How can a protein grip a surface of long, flexible, charged side chains that are already well served by water? That is the problem posed by this site on a DM13 domain-containing protein from an unclassified Leptolyngbya. The site lies mostly in loops and mixes arginine, lysine and aspartate with a few hydrophobic residues. The binder is a nanobody of 119 residues. All structures and binding effects described here are predicted by computation, not measured.

Target sequence: MSTFSGLEGHTTTGSIGVAVIAGVGGDLAFQNFQTDADTSDLRAYLTIRGDLSKRTVDLGALQQTSGSFNVPFPDDTDISLFNVLIVKSGDRCIGKAHIA

Starting nanobody: QVKLQESGGGLVQPGESLTLSCAVSVRGYDILEMGWYRQAPGKQREMVASITRRGSPDYLDSVKGRFTVSRDNTKNTVKLQMNSLKPEDTAIYYCNADLRRGPDDPDYWGQGTQVTVSS

Predicted starting complex, target first:
Amino acid sequence: MSTFSGLEGHTTTGSIGVAVIAGVGGDLAFQNFQTDADTSDLRAYLTIRGDLSKRTVDLGALQQTSGSFNVPFPDDTDISLFNVLIVKSGDRCIGKAHIA
Amino acid sequence: QVKLQESGGGLVQPGESLTLSCAVSVRGYDILEMGWYRQAPGKQREMVASITRRGSPDYLDSVKGRFTVSRDNTKNTVKLQMNSLKPEDTAIYYCNADLRRGPDDPDYWGQGTQVTVSS
Repeated sequence: MSTFSGLEGHTTTGSIGVAVIAGVGGDLAFQNFQTDADTSDLRAYLTIRGDLSKRTVDLGALQQTSGSFNVPFPDDTDISLFNVLIVKSGDRCIGKAHIA
Repeated sequence: QVKLQESGGGLVQPGESLTLSCAVSVRGYDILEMGWYRQAPGKQREMVASITRRGSPDYLDSVKGRFTVSRDNTKNTVKLQMNSLKPEDTAIYYCNADLRRGPDDPDYWGQGTQVTVSS
């Protein structure tokens, strides 16, 4: 389980876990997520080393922007390729967490 | 040490084909992902194609159907077959290899090969 760090001057807190159930799929479990960034357009990405120019998985708009919730990733995702979750607000990266 | 050696770039006319090749010299490590990135002047570098150690490719939408990435795990070589080339494909193409998953592990990049598609 890894904690969020803020980016670009934002405070972003909470933790992240990965849950994979064979034959069902996989989720990122956000726990106690909170940010001081604008929450009207939050999106999450699986990344390699936080580098948005490499292979990524766009997890889409966050349906819940604070607290504890799960975000699914696509069934064919090789989660072992990715080690940093990035959260963006609009065009700004506002938080990251190591995920493996 | 890890070295990446690219080849196959050049000047072509629209509709022509090129094959890029990259050999990765490494001992004792699996290469988790290999791929090709490109950067045109004044633009951000973008992933063109990548392929995992299990052969799962991923492509930039604008090259899907025209470009094919492949790798040979015994030779640690990645290739990019570029068909139906367009002027907008003009860029420096860089080979990339990812050997580790840690956030502090370095990226490994080639020096780049120029692809120019004349209009």

Numbering runs sequentially along each chain and follows no antibody scheme. Target residues are always labelled as such; all others belong to the nanobody. At the start, E33, S50, S56 and D58 surround target R55, while Y37, N96 and D107 meet target K54, and D98 and D107 pair with target R49. Each trial makes one or more replacements in the parent, the best design so far.

## Trial 1: L99->V

L99, in CDR3, makes no consistent contact with the target. With valine there, the design is predicted to bind better and becomes the parent. V99 makes no such contact either, but neighbouring R100 now rests against target N83. The effect is probably indirect: a β-branched side chain restricts the backbone and may help position the loop.

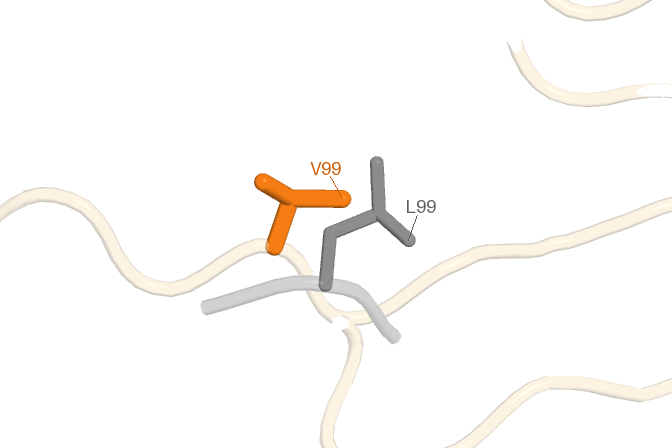
L99->V, with the old side chain gray and the new one orange; target residues, blue in the close-ups, are too distant to appear here. Each close-up shows one of several predicted models, with close polar atoms joined by dashes; the text goes by what most predictions agree on, which may be fewer bonds.

## Trial 2: V99->S/D105->E

V99 has no lasting target contact, and D105, also in CDR3, makes a backbone hydrogen bond to target R49. The pair scores below the parent and is dropped. E105 keeps that bond and D98 gains a salt bridge to target K54, but R100 leaves target N83 and R53 loses its hydrogen bond to target S80. A looser CDR3 could explain this, though either replacement may be responsible.

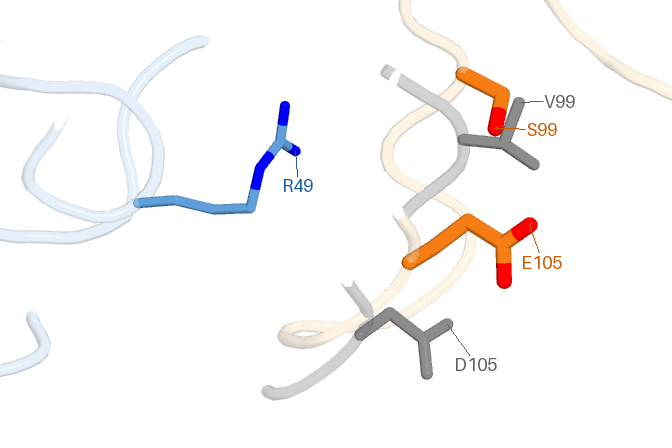
V99->S/D105->E, shown with target R49.

## Trial 3: R100->F/P106->A

R100 hydrogen-bonds to the backbone of target L81 and lies against target N83, although it sits near the like charge of target R49. P106 only grazes target R49. Computed binding goes down, and the parent stays. The new complex cannot be placed reliably, so its contacts are unknown. Phenylalanine lacks arginine's side-chain hydrogen-bond donors, and alanine lacks proline's stiffness; either loss could matter.

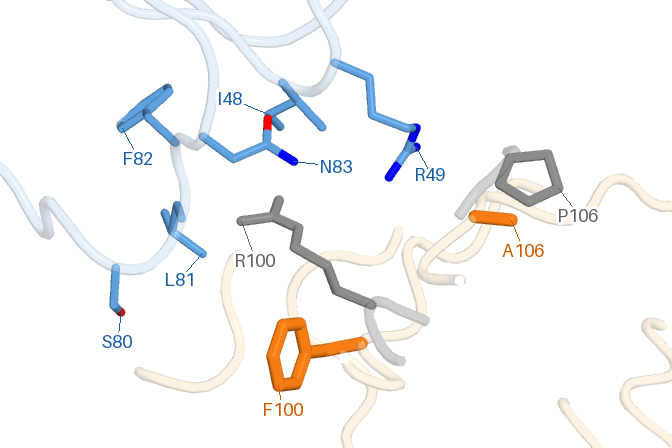
R100->F/P106->A, with target I48, R49 and S80 through N83.

## Trial 4: S56->D

S56, in CDR2, makes a backbone hydrogen bond to target R55. Aspartate leaves computed binding about level and is not kept. D56 preserves the bond and adds a salt bridge to target R55, and Y37 gains a hydrogen bond to target K54. However, D107 loses its salt bridge to target R49, so gains and losses may cancel.

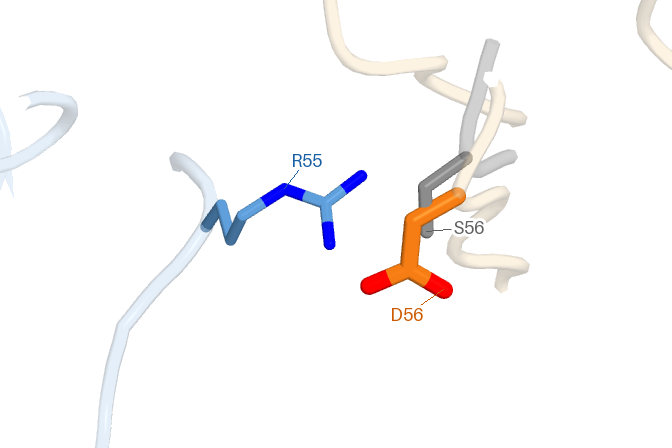
S56->D beside target R55.

## Trial 5: S50->Q/T52->I

In CDR2, S50 hydrogen-bonds to target R55 and T52 sits against target L81. This design scores far below the parent and is discarded. No dependable binding geometry emerges. Both new side chains are larger, so crowding is plausible, but the trial cannot tell their effects apart.

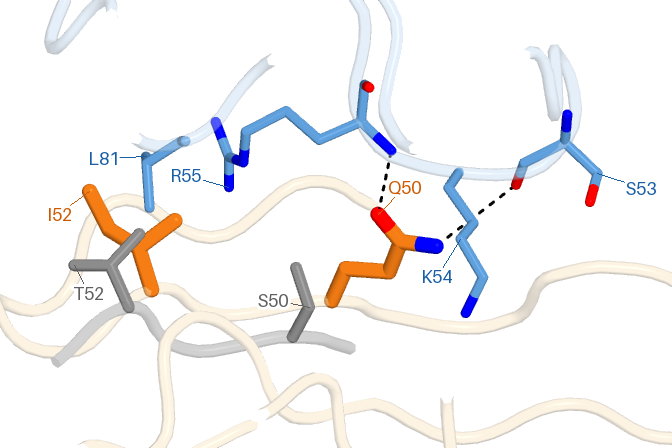
S50->Q/T52->I, with target S53, K54, R55 and L81.

## Trial 6: S56->G/P106->I

S56 bonds through the backbone to target R55, while P106 brushes target R49. Together the replacements are predicted to destabilize the complex greatly, and the parent is unchanged. The modelled arrangement is too uncertain to interpret. Adding glycine and removing proline each give a backbone more freedom, which might unsettle either loop.

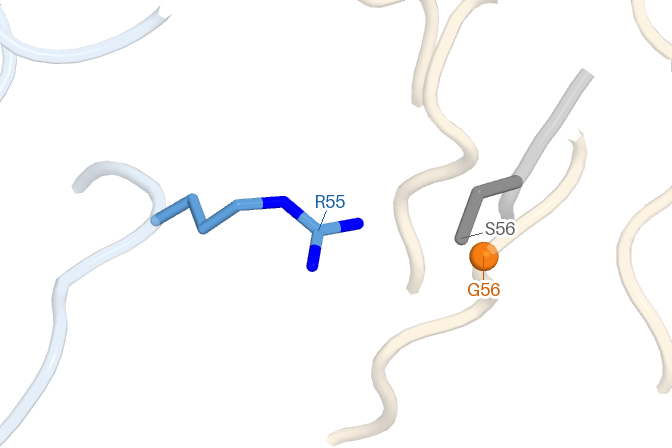
The S56->G replacement, shown with target R55.

## Trial 7: I51->Y

I51, in CDR2, has only marginal contact with target R55. The tyrosine variant is predicted to bind far worse and is set aside. It has no well-defined placement on the target. This position usually points into a nanobody's core, where a bulky ring could displace the strand carrying S50 and T52.

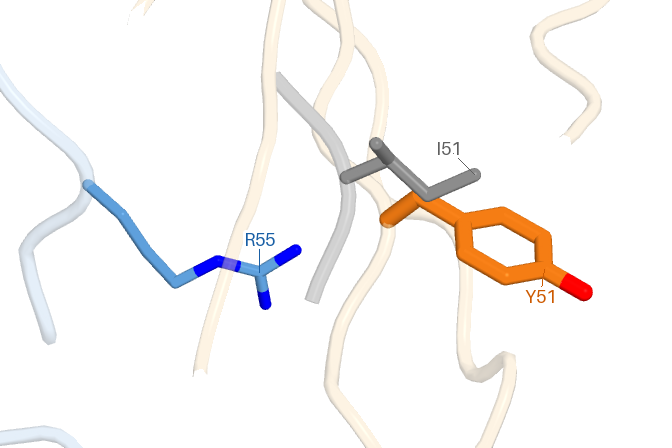
I51->Y near target R55.

## Trial 8: P106->D

P106 sits at the fringe of target R49. With aspartate, the design scores about level with the parent, which is retained. D106 remains peripheral. D105 trades its backbone bond to target R49 for a salt bridge, and Y37 and D98 gain polar contacts with target K54. R100 moves away from both target R49 and target N83. The contacts shift without net benefit, and proline itself appears dispensable here.

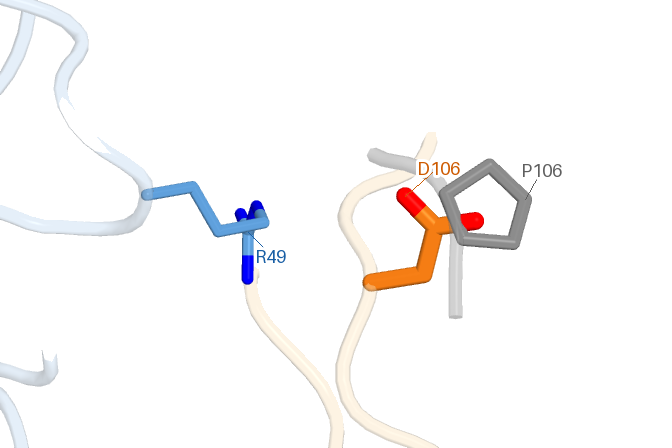
P106->D with target R49, the old binder superimposed on the new pose.

## Trial 9: R54->K

The nanobody's R54, in CDR2, forms a salt bridge with target D78. Computed binding hardly moves with lysine, so the parent keeps arginine. The lysine makes the same bridge, suggesting that either long, positive side chain can serve.

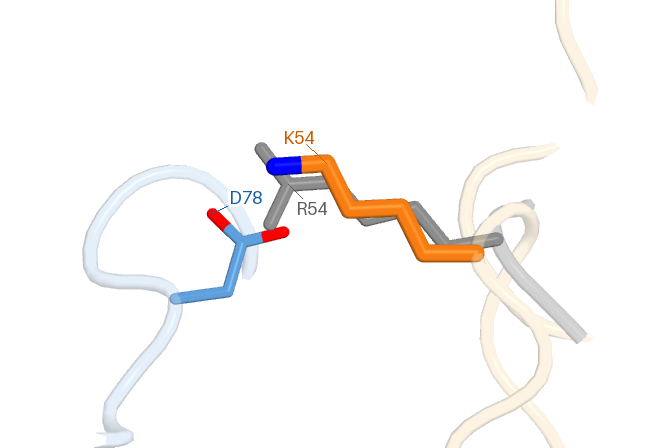
The nanobody's R54->K, next to target D78.

## Trial 10: D98->T

D98, in CDR3, forms a salt bridge with target R49. Threonine is predicted to destabilize the complex and is not carried forward. T98 hydrogen-bonds to target K54 instead, while Y37 loses contact with that lysine and R100 with target N83. Smaller gains elsewhere include a hydrogen bond from D105 to target N83. A neutral hydroxyl seems a poor substitute for a carboxylate on this positive patch.

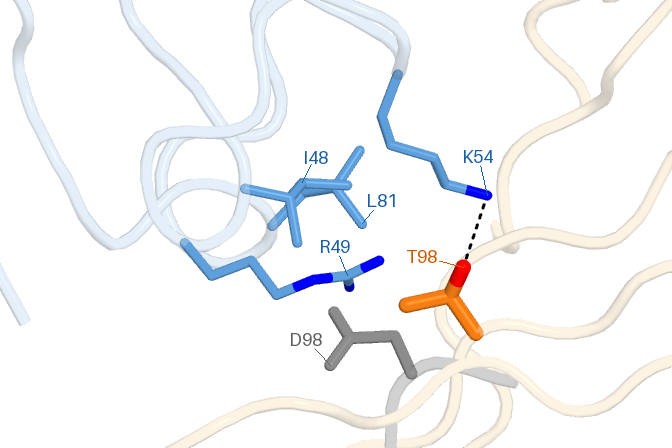
D98->T among target I48, R49, K54 and L81.

## Trial 11: E33->D/D58->E

E33, in CDR1, lies along target R55 and forms a salt bridge with it. D58, in CDR2, scarcely reaches the same arginine. Computed binding goes up sharply, and this design becomes the parent.

D33 keeps the contacts of the glutamate, E58 now presses against target R55 with a salt bridge of its own, and S50 adds a backbone hydrogen bond to that residue. Net charge is unchanged, so the benefit likely comes from geometry: one acid is shortened and the other lengthened, and both now engage the arginine. Neither replacement is tested alone, so the credit belongs to the pair.

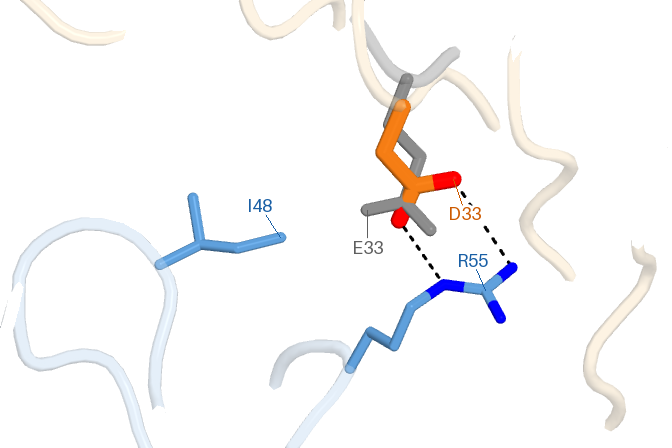
The E33->D replacement, with target I48 and R55.

## Trial 12: V99->L

In the current parent, V99 makes a backbone hydrogen bond to target R49. Restoring leucine gives a design that is predicted to bind worse, so valine stays. L99 has no persistent target contact. Because the lost bond involves the backbone, the result supports the inference from trial 1 that valine helps by shaping the loop.

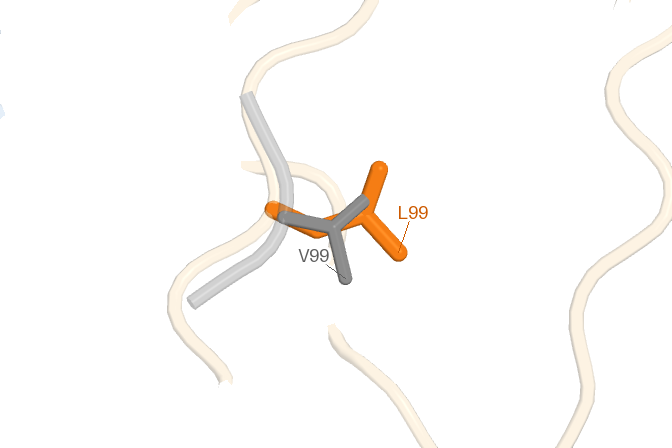
V99->L, with no target residue near enough to be drawn.

## Trial 13: L32->Y

L32, in CDR1, rests on target L81. The tyrosine design scores above the parent and takes its place. Y32 covers target S80 as well as target L81, and D33 and D98 both gain contact with target I48. T52 loses contact with target R55, while R100 draws away from the like charge of target R49. The broad ring probably covers this short helical patch more fully than leucine does.

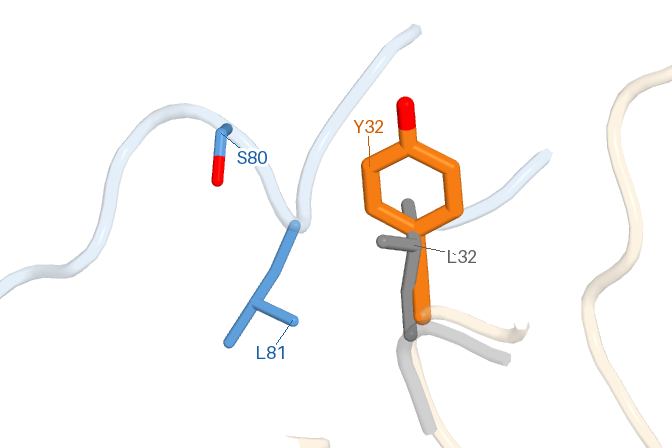
L32->Y against target S80 and L81.

## Trial 14: I51->E/D105->V

I51 lightly touches target R55, and D105 makes a backbone bond to target R49. Computed binding falls steeply, and neither replacement is kept. Both positions retain those contacts, and only the hydrogen bond from R53 to target S80 disappears, which hardly explains so large a drop. Burying a charge at position 51 would be costly, consistent with trial 7, but removing the acid at 105 may also contribute.

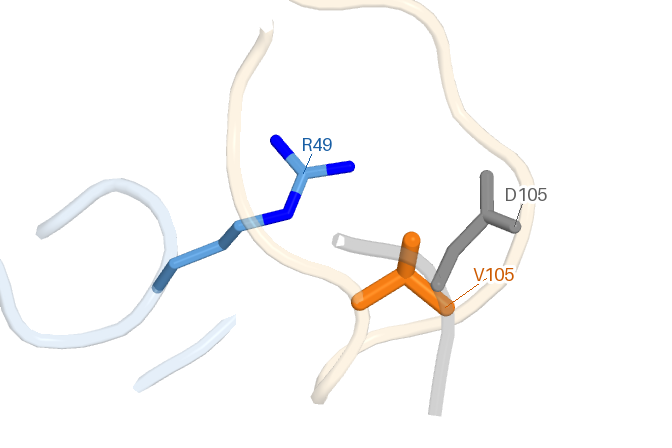
The D105->V replacement beside target R49.

## Trial 15: T52->R/P106->V

T52 contacts target L81, and P106 now makes a backbone hydrogen bond to target R49. The pair is predicted to bind far worse, leaving the parent in place. The complex has no trustworthy geometry. Arginine at 52 would bring bulk and positive charge near target R55. Since position 106 tolerated aspartate, position 52 is a reasonable suspect, but valine may behave differently.

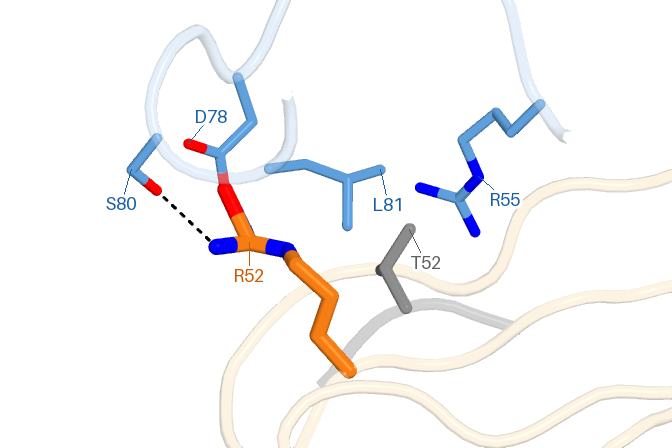
The T52->R replacement, with target R55, D78, S80 and L81.

## Trial 16: S50->G

S50 hydrogen-bonds to target R55 through both side chain and backbone. Glycine scores below the parent and is not adopted. G50 only skims the arginine. M47 gains contact with target R55, but S56 loses its backbone bond to it and D98 leaves target I48. Serine's small hydroxyl group probably holds the arginine in place for its other partners.

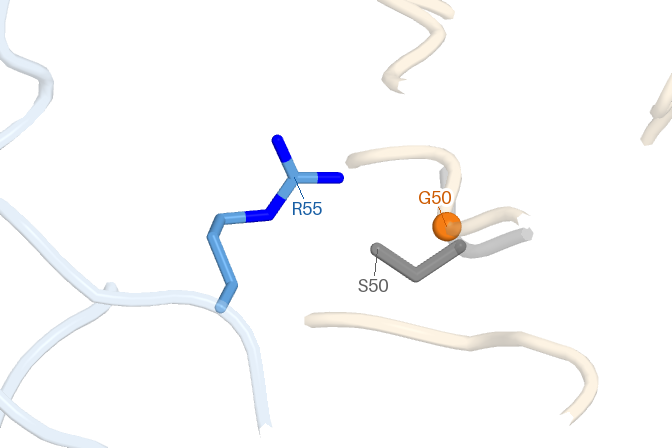
S50->G next to target R55.

## Trial 17: R100->S

R100 hydrogen-bonds to the backbone of target S80 and L81 and rests against target N83. Serine is predicted to destabilize the complex severely, so arginine stays. S100 makes a backbone bond to target R49 instead, and R101 and P103 find target N83 and H98, respectively. Meanwhile, Y32 loses target S80 and L81, and D33 loses target I48. Arginine's reach and hydrogen-bond donors seem to secure this side of the interface, which also fits trial 3.

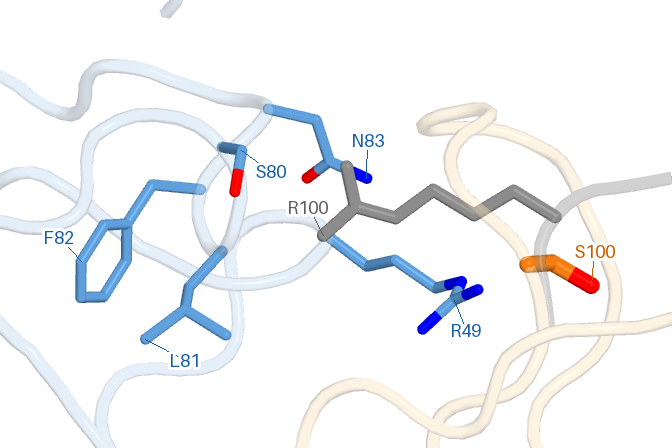
R100->S, with target R49 and S80 through N83.

## Trial 18: D107->E

D107, in CDR3, lies against target R49 and forms salt bridges with target R49 and K54, close to the like charge of target D51. Computed binding goes down with glutamate, and the parent stands. E107 keeps the bridge to target K54 but loses the one to target R49, and remains near target D51; T52 regains contact with target R55. The extra methylene probably carries the carboxylate away from the spot where it can serve both positive residues.

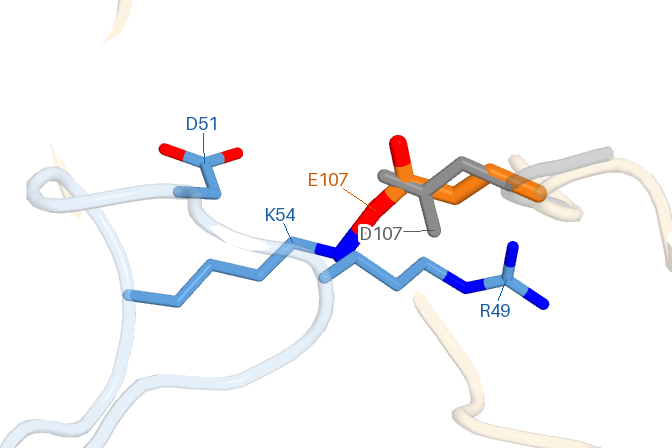
D107->E among target R49, D51 and K54.

## The resulting design

The best design overall comes from trial 13 and carries L32->Y/E33->D/D58->E/L99->V. It is predicted to bind far better than the starting nanobody, and its interface is modelled with confidence.

Final nanobody: QVKLQESGGGLVQPGESLTLSCAVSVRGYDIYDMGWYRQAPGKQREMVASITRRGSPEYLDSVKGRFTVSRDNTKNTVKLQMNSLKPEDTAIYYCNADVRRGPDDPDYWGQGTQVTVSS

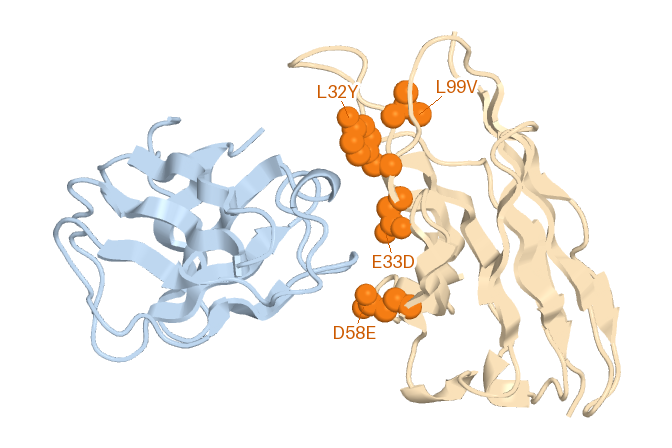
The final complex, with the target pale blue, the binder pale orange and the side chains that differ from the start as orange spheres.

## What this target wants

The predictions favor acids of the appropriate length around the target's positive residues. Target R55 is best served by D33 and E58 together, with a small hydrogen-bonding serine at 50. Target R49 and K54 favor aspartates at 98 and 107, with Y37, M47, N96 and W109 also surrounding the lysine.

At target S80, L81 and N83, the models favor an aromatic tyrosine at 32 and the long, hydrogen-bonding arginine at 100. Valine is preferred at 99, apparently for loop shape, and either arginine or lysine at 54 can pair with target D78.

The predictions argue against removing the hydroxyl at 50, neutralizing 98, shortening 100, lengthening 107 or putting tyrosine at 51. Charge at 51 and larger residues at 50 or 52 also look risky, though they appear only in paired replacements. Extra acids at 56 or 106 bring no predicted gain: on this surface, the placement of a charge seems to matter more than the amount.